# Reading a nanobody interface one substitution at a time

The target is a DUF1631 domain-containing protein, possibly just one domain of it; "DUF" marks a domain of unknown function. The binder is a nanobody, a single antibody domain that reaches its target mainly through three loops, CDR1, CDR2 and CDR3. No laboratory affinity data exist here: the structures and the binding outcomes alike are computed, not measured.

Target sequence: MITEEEWQKLKVGDVVWLASQEVVEPMRLIISKITEHRFYCGKSCFDKKNYIFFMSLSDAIQAVNFRLKIQIEKIQAQIKSNLNMKE

Starting nanobody: QVQLVESGGGLVQAGGSLRLSCAASGLNLSLFPTGWFRQAPGKEREFVAAIYGGGSTEYADSVKGRFTISRDNSKNTQYLQMNSLKPEDTAVYYCAASFGGYIVRGGGDAYWGQGTQVTVSS

Predicted complex (target, then binder):
Amino acid sequence: MITEEEWQKLKVGDVVWLASQEVVEPMRLIISKITEHRFYCGKSCFDKKNYIFFMSLSDAIQAVNFRLKIQIEKIQAQIKSNLNMKE
Amino acid sequence: QVQLVESGGGLVQAGGSLRLSCAASGLNLSLFPTGWFRQAPGKEREFVAAIYGGGSTEYADSVKGRFTISRDNSKNTQYLQMNSLKPEDTAVYYCAASFGGYIVRGGGDAYWGQGTQVTVSS
């Protein structure tokens, strides 16, 4: 994911890729404003503590796809667990 | 496919040291915030330590100055060096990778290992 060193070097116009749990594909963000704890993409505001970002699309794809695989496994396990429920 | 395997737990006297390891397979630890949690019997799981992409770290107040988290990305392994152990450090220690950003927020959207027991005798 984005390193602290990379974070300190960000500037307006830079591109980052959002790969946190709220997305099903990496989201391309163009930075419009930066503050100490946040950055902005248009009207959207991102607290850097609450999200996972990448400078590389390929790393962002790996992160999103690993999470999606685990979600599929969890859903399949829940379906199986439901079959074992008792009245 | 995906596994986080903790090792290095055991029985140690108060004041002693242990080093925990968490080896990952099927998951690249460098892509996520990673860390350690612990759970004592009858208690809720609590945050211990976290490490982020640039090597920045966070610690629970109860372990600051005694525990050190590190990560070796070439081995896809993270470590917890535990020094000056106290009986209250007795717990099952879990390795975690966060999918939701800040690992301190709890483990709702995280992948967990099976845990390793640490017991500190007085």

Residues are numbered sequentially along each chain.

The site combines a greasy helix face, including the target's A63, F66 and I70, with polar and charged loop residues such as Q21, K48 and K49. The target's first residue, M1, also takes part. In the starting model, binder L27, L31, F32 and P33 cover the greasy part from CDR1. Y52 in CDR2 packs on M1, while F99, Y102 and Y111 in CDR3 reach R67, I70 and K49.

## F32H, G100F, G101Y and Y102F

In CDR1, F32 packs on target A63 and F66. In CDR3, G100 and G101 make only light contacts around Q21 and K49–I52, while Y102 packs on K49 and shares a backbone-to-backbone hydrogen bond with it. The predicted binding call for this mutant is weakened relative to the parent, which stays in place. The model offers no pose reliable enough to read new contacts. Histidine is more polar than phenylalanine, so it may suit the greasy A63/F66 patch less well, but four substitutions share the result.

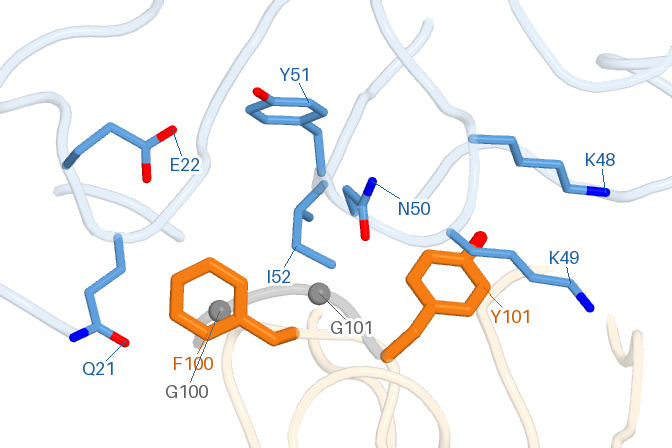
G100F and G101Y near target residues Q21, K49 and N50, with the old side chains in gray, the new ones in orange and the target's residues in blue. Dashes in these pictures mark polar contacts in a single prediction; the description keeps to bonds found in a majority of the models.

## L31P, F32M, P33L and G53R

Three substitutions fall in CDR1: L31 packs on target F54, Q62 and A63, F32 on A63 and F66, and P33 on M1 and I52. The fourth is in CDR2, where G53 lightly touches M1, I2 and T3. In terms of predicted binding, the mutant is a step backward from the parent, which is kept. Its pose is too uncertain to assign contacts. Proline is smaller than leucine and may fill the greasy pocket around A63 less fully, though the blame cannot be divided.

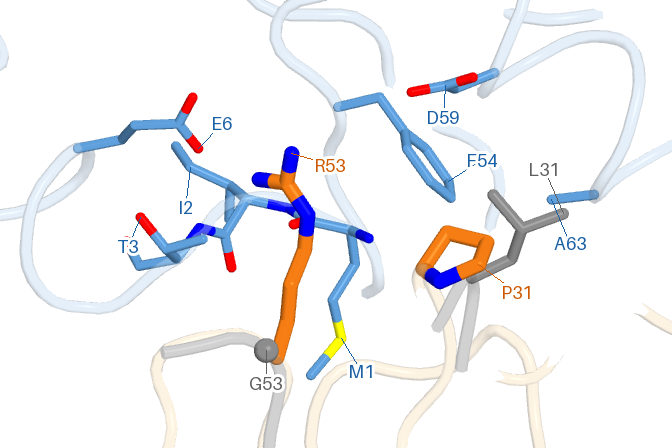
L31P and G53R laid onto the earlier design's pose, near target residues M1, I2, F54 and A63.

## L29F and G53N

L29 in CDR1 has no steady target contact. G53 in CDR2 only grazes M1, I2 and T3. Against the parent, this mutant likely wins on predicted binding, and both substitutions carry forward.

F29 still makes no steady contact. N53 packs on target I2 and K48, and its side chain hydrogen-bonds to the backbone of K48, Y51 and F53. Nearby, S56 gains a hydrogen bond to K48, while CDR3 gives up backbone bonds to Q21 and K49. Asparagine's polar side chain offers hydrogen bonding that glycine lacks, a plausible source of the gain, but L29F is not ruled out as a contributor.

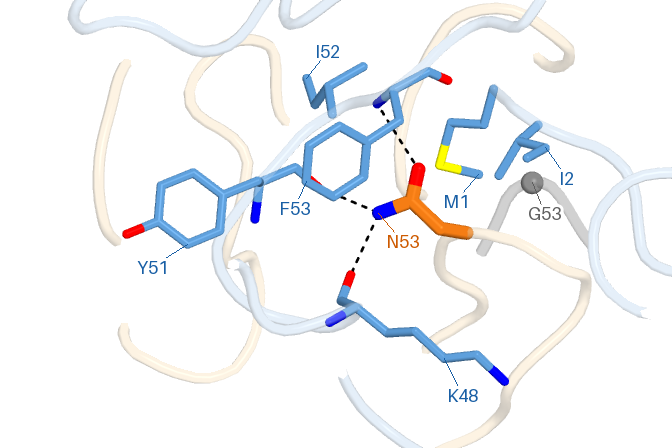
G53N near target residues I2, K48, Y51 and F53, with the old binder laid onto the new pose.

## S30G, P33L, Y52F and G101N

S30 in CDR1 shares a backbone-to-backbone hydrogen bond with target M1, and P33 packs on M1 and I52. Y52 in CDR2 now packs on K49, and G101 in CDR3 lightly touches K49 through I52. The predicted binding call is strongly weakened relative to the parent, which remains unchanged. No dependable pose emerges. Y52F removes only a hydroxyl, and the S30 bond runs through the backbone, so the known contacts do not explain so large a loss.

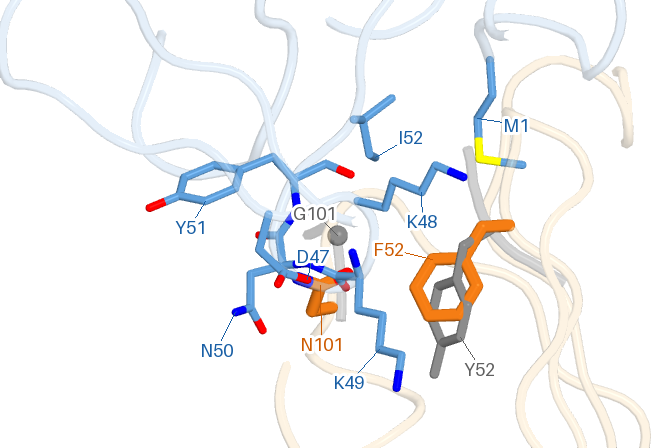
Y52F and G101N laid onto the earlier design's pose, near target residues K48, K49 and N50.

## G55K and G100L

G55 in CDR2 lightly touches target I2 and E4. G100 in CDR3 lightly touches S20, Q21, N50 and I52. In terms of predicted binding, this mutant is a large step backward from the parent, so neither substitution is kept. The modelled pose is again unreliable. Leucine at 100 may be a mismatch because it brings a purely greasy side chain to a neighborhood containing polar Q21. The share owed to G55K is unknown.

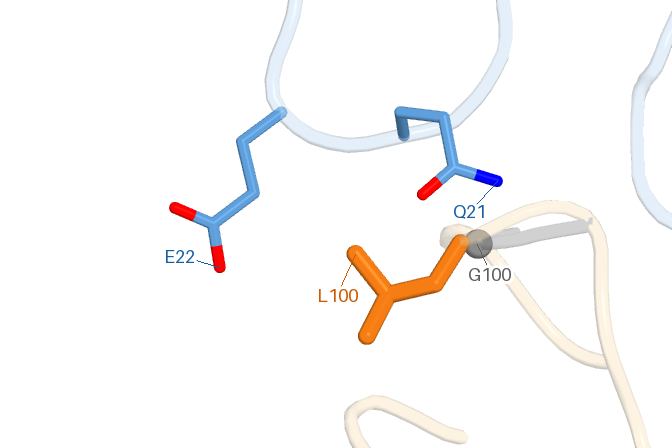
G100L near target residues Q21 and E22.

## A110D

A110 sits in CDR3 without a steady target contact. Against the parent, A110D likely wins on predicted binding, and it carries forward. D110 makes no steady target contact either. Since this substitution stands alone, the predicted gain belongs to it, but the contacts do not explain why.

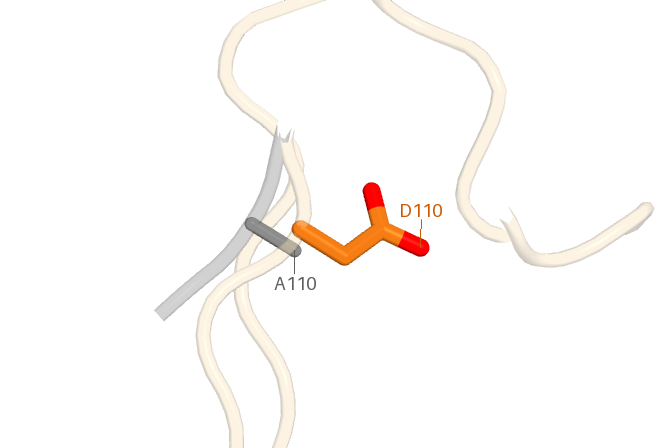
A110D, with no target residue close enough to be drawn.

## N53G, S56E, G100Y and Y102R

In CDR2, N53 holds its contacts with I2 and the K48–F53 stretch, and S56 hydrogen-bonds to K48. In CDR3, G100 shares a backbone-to-backbone hydrogen bond with Q21, and Y102 packs on Q21 and N50. The predicted binding call is improved relative to the parent, and all four substitutions carry forward, returning position 53 to glycine.

G53 goes back to light contacts. E56 forms a salt bridge with target K48 and a hydrogen bond to H37. Y100 packs on Q21 and R67 and hydrogen-bonds to Q71. R102 packs on K49 and regains a backbone-to-backbone bond there, despite the like charges. E56's negative charge suits positive K48, a likely help, but the four effects remain entangled.

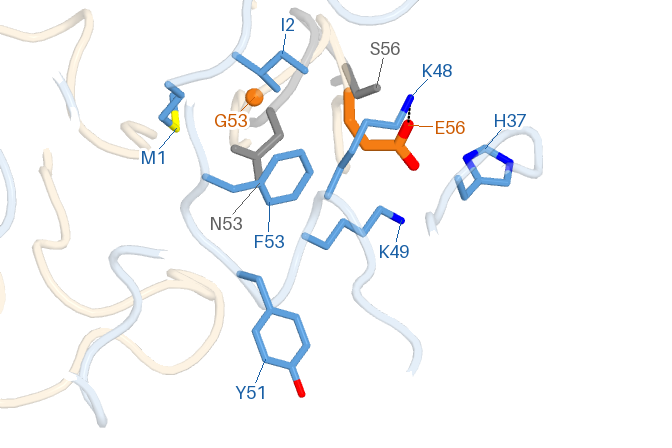
N53G and S56E near target residues H37, K48, K49 and Y51.

## G53N and I103R

G53 lightly touches target M1, I2 and K48, while I103 in CDR3 makes no steady contact. In terms of predicted binding, the mutant is neither a gain nor a loss relative to the parent, which stays. N53 recovers its hydrogen bonds to the backbone of K48, Y51 and F53. R103 packs on K49, but both are positively charged. That repulsion may offset some of the benefit of the added contacts.

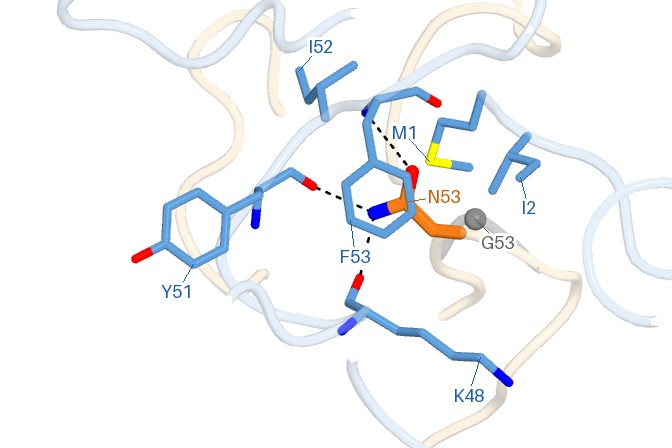
G53N near target residues M1, I2, K48 and Y51.

## G26L, L27T, S30V and R102K

In CDR1, G26 grazes target F66, L27 packs on it, and S30 bonds backbone-to-backbone with M1. In CDR3, R102 packs on K49 and shares a backbone-to-backbone bond with it. Against the parent, this mutant likely loses on predicted binding and is set aside.

L26 now packs on F66, but T27 has no steady contact. V30 loses the M1 bond, and K102 keeps only light contacts with K49 and N50. Threonine is smaller and more polar than leucine, which may explain the lost greasy contact at 27. The substitutions cannot be ranked.

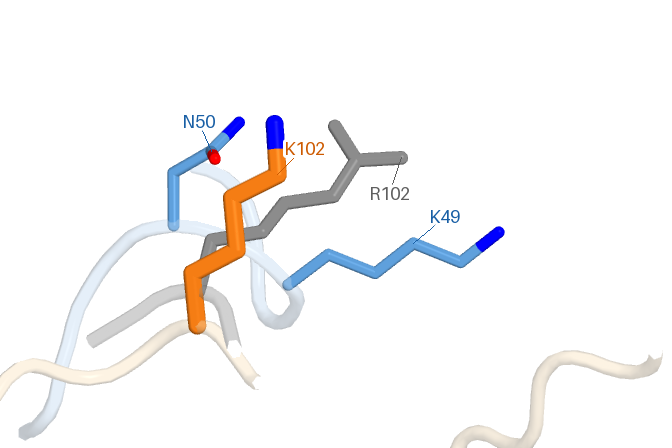
R102K near target residues K49 and N50.

## L27N, F32L, R102Y and G108S

L27 packs on target F66, F32 on A63 and F66, and R102 on K49. G108, in CDR3, lightly touches K74. The predicted binding call is strongly weakened relative to the parent, which is retained. N27 loses its steady contact, L32 keeps F66 but not A63, and S108 changes little. Y102 retains both packing and a backbone bond at K49. Polar asparagine is a poor substitute for leucine beside F66, a likely contributor to the combined loss.

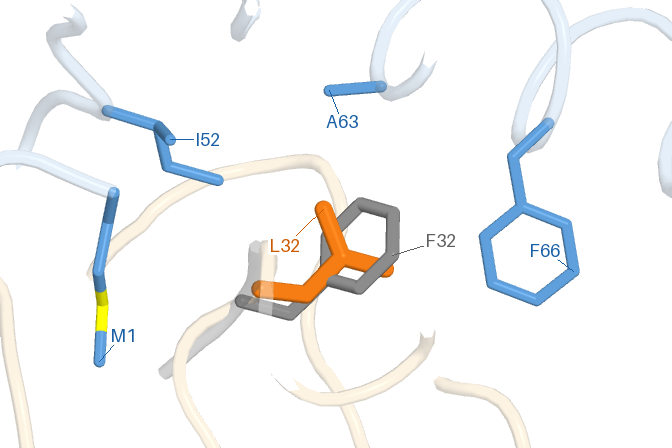
F32L near target residues M1, I52, A63 and F66.

## E56S, S98D, Y100G and G108L

In CDR2, E56 pairs with target K48 and hydrogen-bonds to H37. In CDR3, Y100 packs on Q21 and R67 and hydrogen-bonds to Q71, while S98 and G108 graze I52 and K74. In terms of predicted binding, the mutant is a step backward from the parent, which stays. S56 still packs on K48 but loses the salt bridge and the H37 bond. G100 keeps only light contacts, and positions 98 and 108 barely change. Losing E56's charge and Y100's side chain plausibly hurts, in unknown proportions.

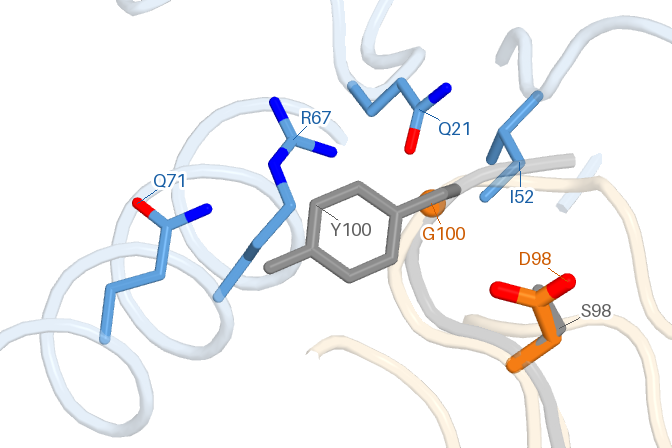
Y100G and S98D near target residues Q21, I52, R67 and Q71.

## I103R

I103 has no steady target contact. Against the parent, I103R alone likely loses on predicted binding, so isoleucine remains. R103 does gain packing and a backbone-to-backbone hydrogen bond at target K49. It also places positive charge near positive charge, a likely penalty that the extra contacts do not repay.

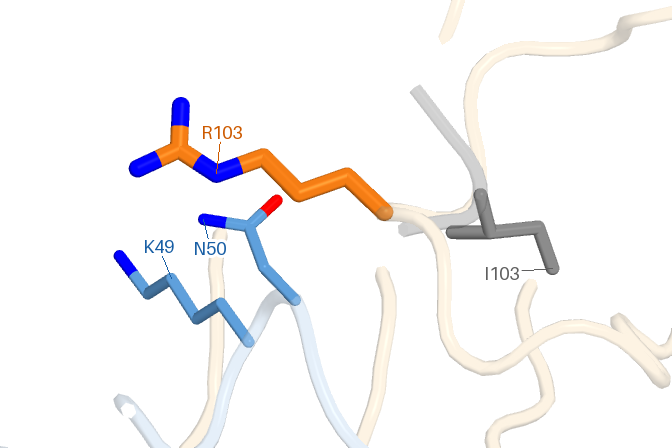
I103R near target residues K49 and N50.

## E56S and R102Y

E56 bridges to target K48 and bonds to H37, while R102 packs on K49 and shares a backbone-to-backbone bond with it. The predicted binding call is weakened relative to the parent, which holds. S56 retains only packing on K48, and Y102 only light contacts with K49 and N50. Serine has no charge with which to replace E56's salt bridge, a likely part of the loss, though R102Y may add to it.

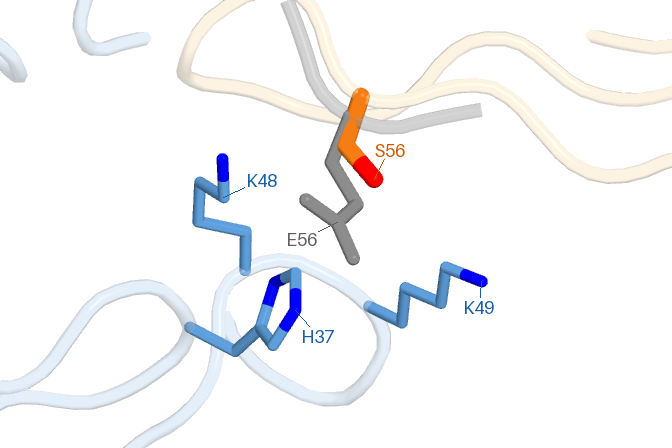
E56S near target residues H37, K48 and K49.

## F32M, G54H, F99E and R102S

F32 packs on target A63 and F66. G54 in CDR2 bonds backbone-to-backbone with I2. F99 in CDR3 packs on F66, R67 and I70, and R102 packs on K49. In terms of predicted binding, this mutant is a large step backward from the parent, which is kept. There is no credible pose to interpret. F99E would exchange a greasy ring for a charge near F66 and I70, a likely mismatch, but it is one of four changes.

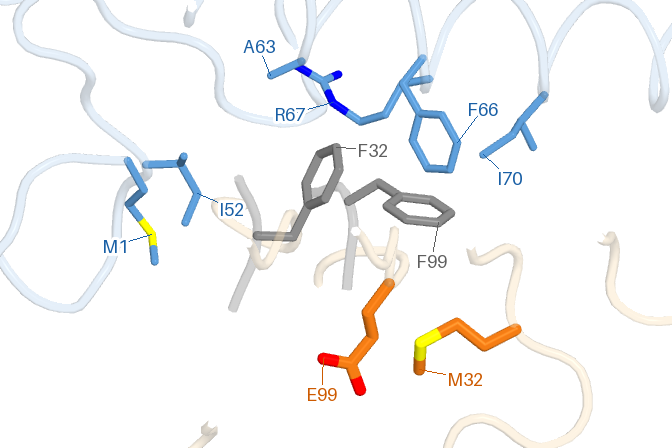
F99E and F32M near target residues A63, F66, R67 and I70.

## S30R, L31I, G55R and Y111D

S30 bonds to target M1 through its backbone, L31 packs on F54, D59, Q62 and A63, and G55 grazes E4. Y111 in CDR3 packs on I70. Against the parent, the mutant likely loses on predicted binding and is not adopted.

R30 keeps the M1 bond and adds a salt bridge with D59; R55 gains one with E4. I31 preserves its predecessor's contacts, but D111 has no steady contact. Replacing aromatic tyrosine with charged aspartate beside greasy I70 may cost more than the new salt bridges return.

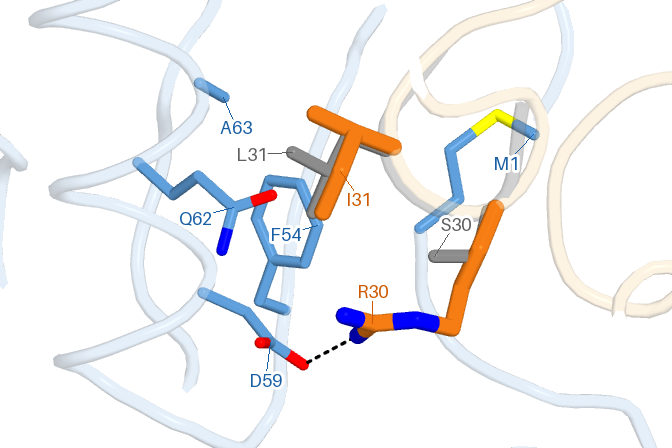
L31I and S30R near target residues M1, F54, D59 and A63.

## E56D and I103R

E56 contacts target H37, K48 and K49; I103 has no steady contact. The predicted binding call is weakened relative to the parent, which stays. D56 keeps the H37 hydrogen bond and the K48 salt bridge, but its shorter side chain no longer packs on H37 or K49. R103 again sits near like-charged K49. Because I103R already looks unfavorable alone, the cost of E56D is unclear.

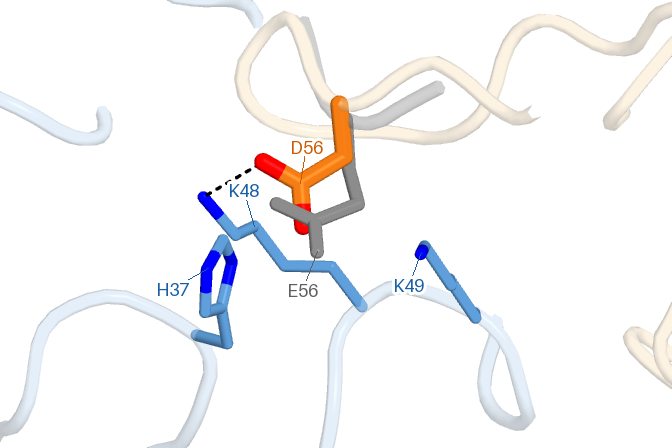
E56D near target residues H37, K48 and K49.

## G54Q

G54 bonds backbone-to-backbone with target I2. In terms of predicted binding, G54Q is a large step backward from the parent, so glycine stays. Q54 keeps that bond, packs on W7 and K48, and adds a side-chain hydrogen bond to K48's backbone. Elsewhere, L31 loses its packing on A63 and E58 loses K49. These modest losses do not clearly explain the size of the setback.

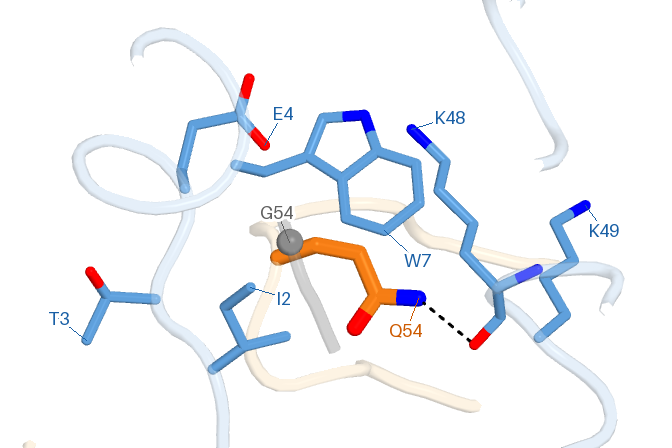
G54Q near target residues I2, E4, W7 and K48.

## G53N and G106S

G53 lightly touches target M1, I2 and K48, while G106 in CDR3 has no steady contact. Against the parent, the mutant likely ties on predicted binding, and the parent is retained. N53 again hydrogen-bonds to the backbone of K48, Y51 and F53; S106 touches nothing steadily. The added contacts bring no clear predicted advantage here, and the modelled interface does not show why.

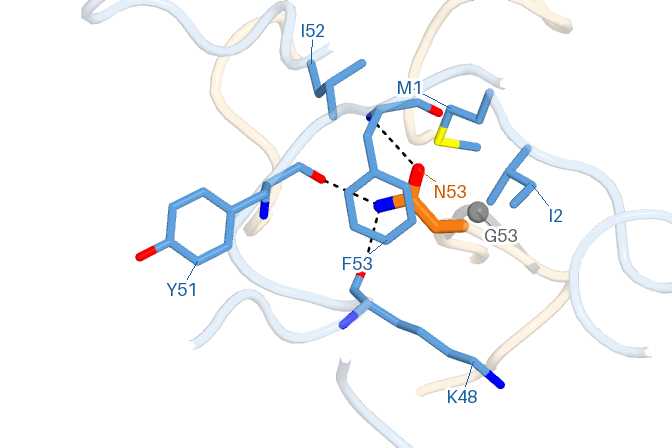
G53N near target residues M1, I2, K48 and Y51.

## The design that remains

The best design carries L29F, S56E, G100Y, Y102R and A110D relative to the start. Its predicted binding is far better than the starting design's, although confidence in the modelled interface is only moderate.

Final nanobody: QVQLVESGGGLVQAGGSLRLSCAASGLNFSLFPTGWFRQAPGKEREFVAAIYGGGETEYADSVKGRFTISRDNSKNTQYLQMNSLKPEDTAVYYCAASFYGRIVRGGGDDYWGQGTQVTVSS

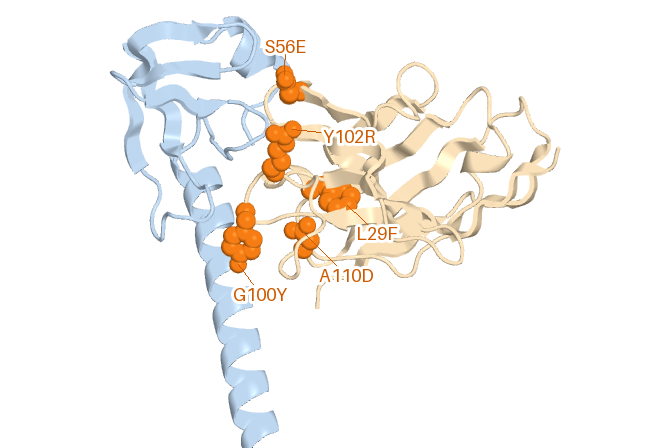
The whole final complex, with the target in pale blue, the binder in pale orange and the side chains that differ from the start as orange spheres.

## What this target wants from a binder

The predictions favor a greasy CDR1 against the target's helix: leucine at 27 and 31, and phenylalanine at 32, facing F54, A63 and F66. F99 and Y111 extend that surface toward I70. Polar or charged replacements at 27, 99 and 111 appear only in losing combinations, so caution is sensible, but their individual costs are unknown. L31I keeps the same contacts, leaving its own effect unresolved.

Around the target's lysines, the predictions favor a negative side chain at 56. Glutamate reaches both K48 and H37; serine loses the salt bridge, while aspartate keeps it with less packing. Tyrosine at 100 combines an aromatic surface with a hydrogen bond to Q71. Arginine at 102 belongs to the best design despite facing K49, but that does not make more positive charge welcome: I103R alone is predicted to weaken binding.

Glycine at 54 is worth keeping, since G54Q alone brings a large predicted loss. Position 53 is more forgiving: asparagine accompanies an early gain, yet later combinations containing it only tie with the glycine parent. Aspartate at 110 helps on its own in the predictions, without a contact to explain it. The broader lesson is that more contacts need not mean better predicted binding; their chemistry and their surroundings matter too.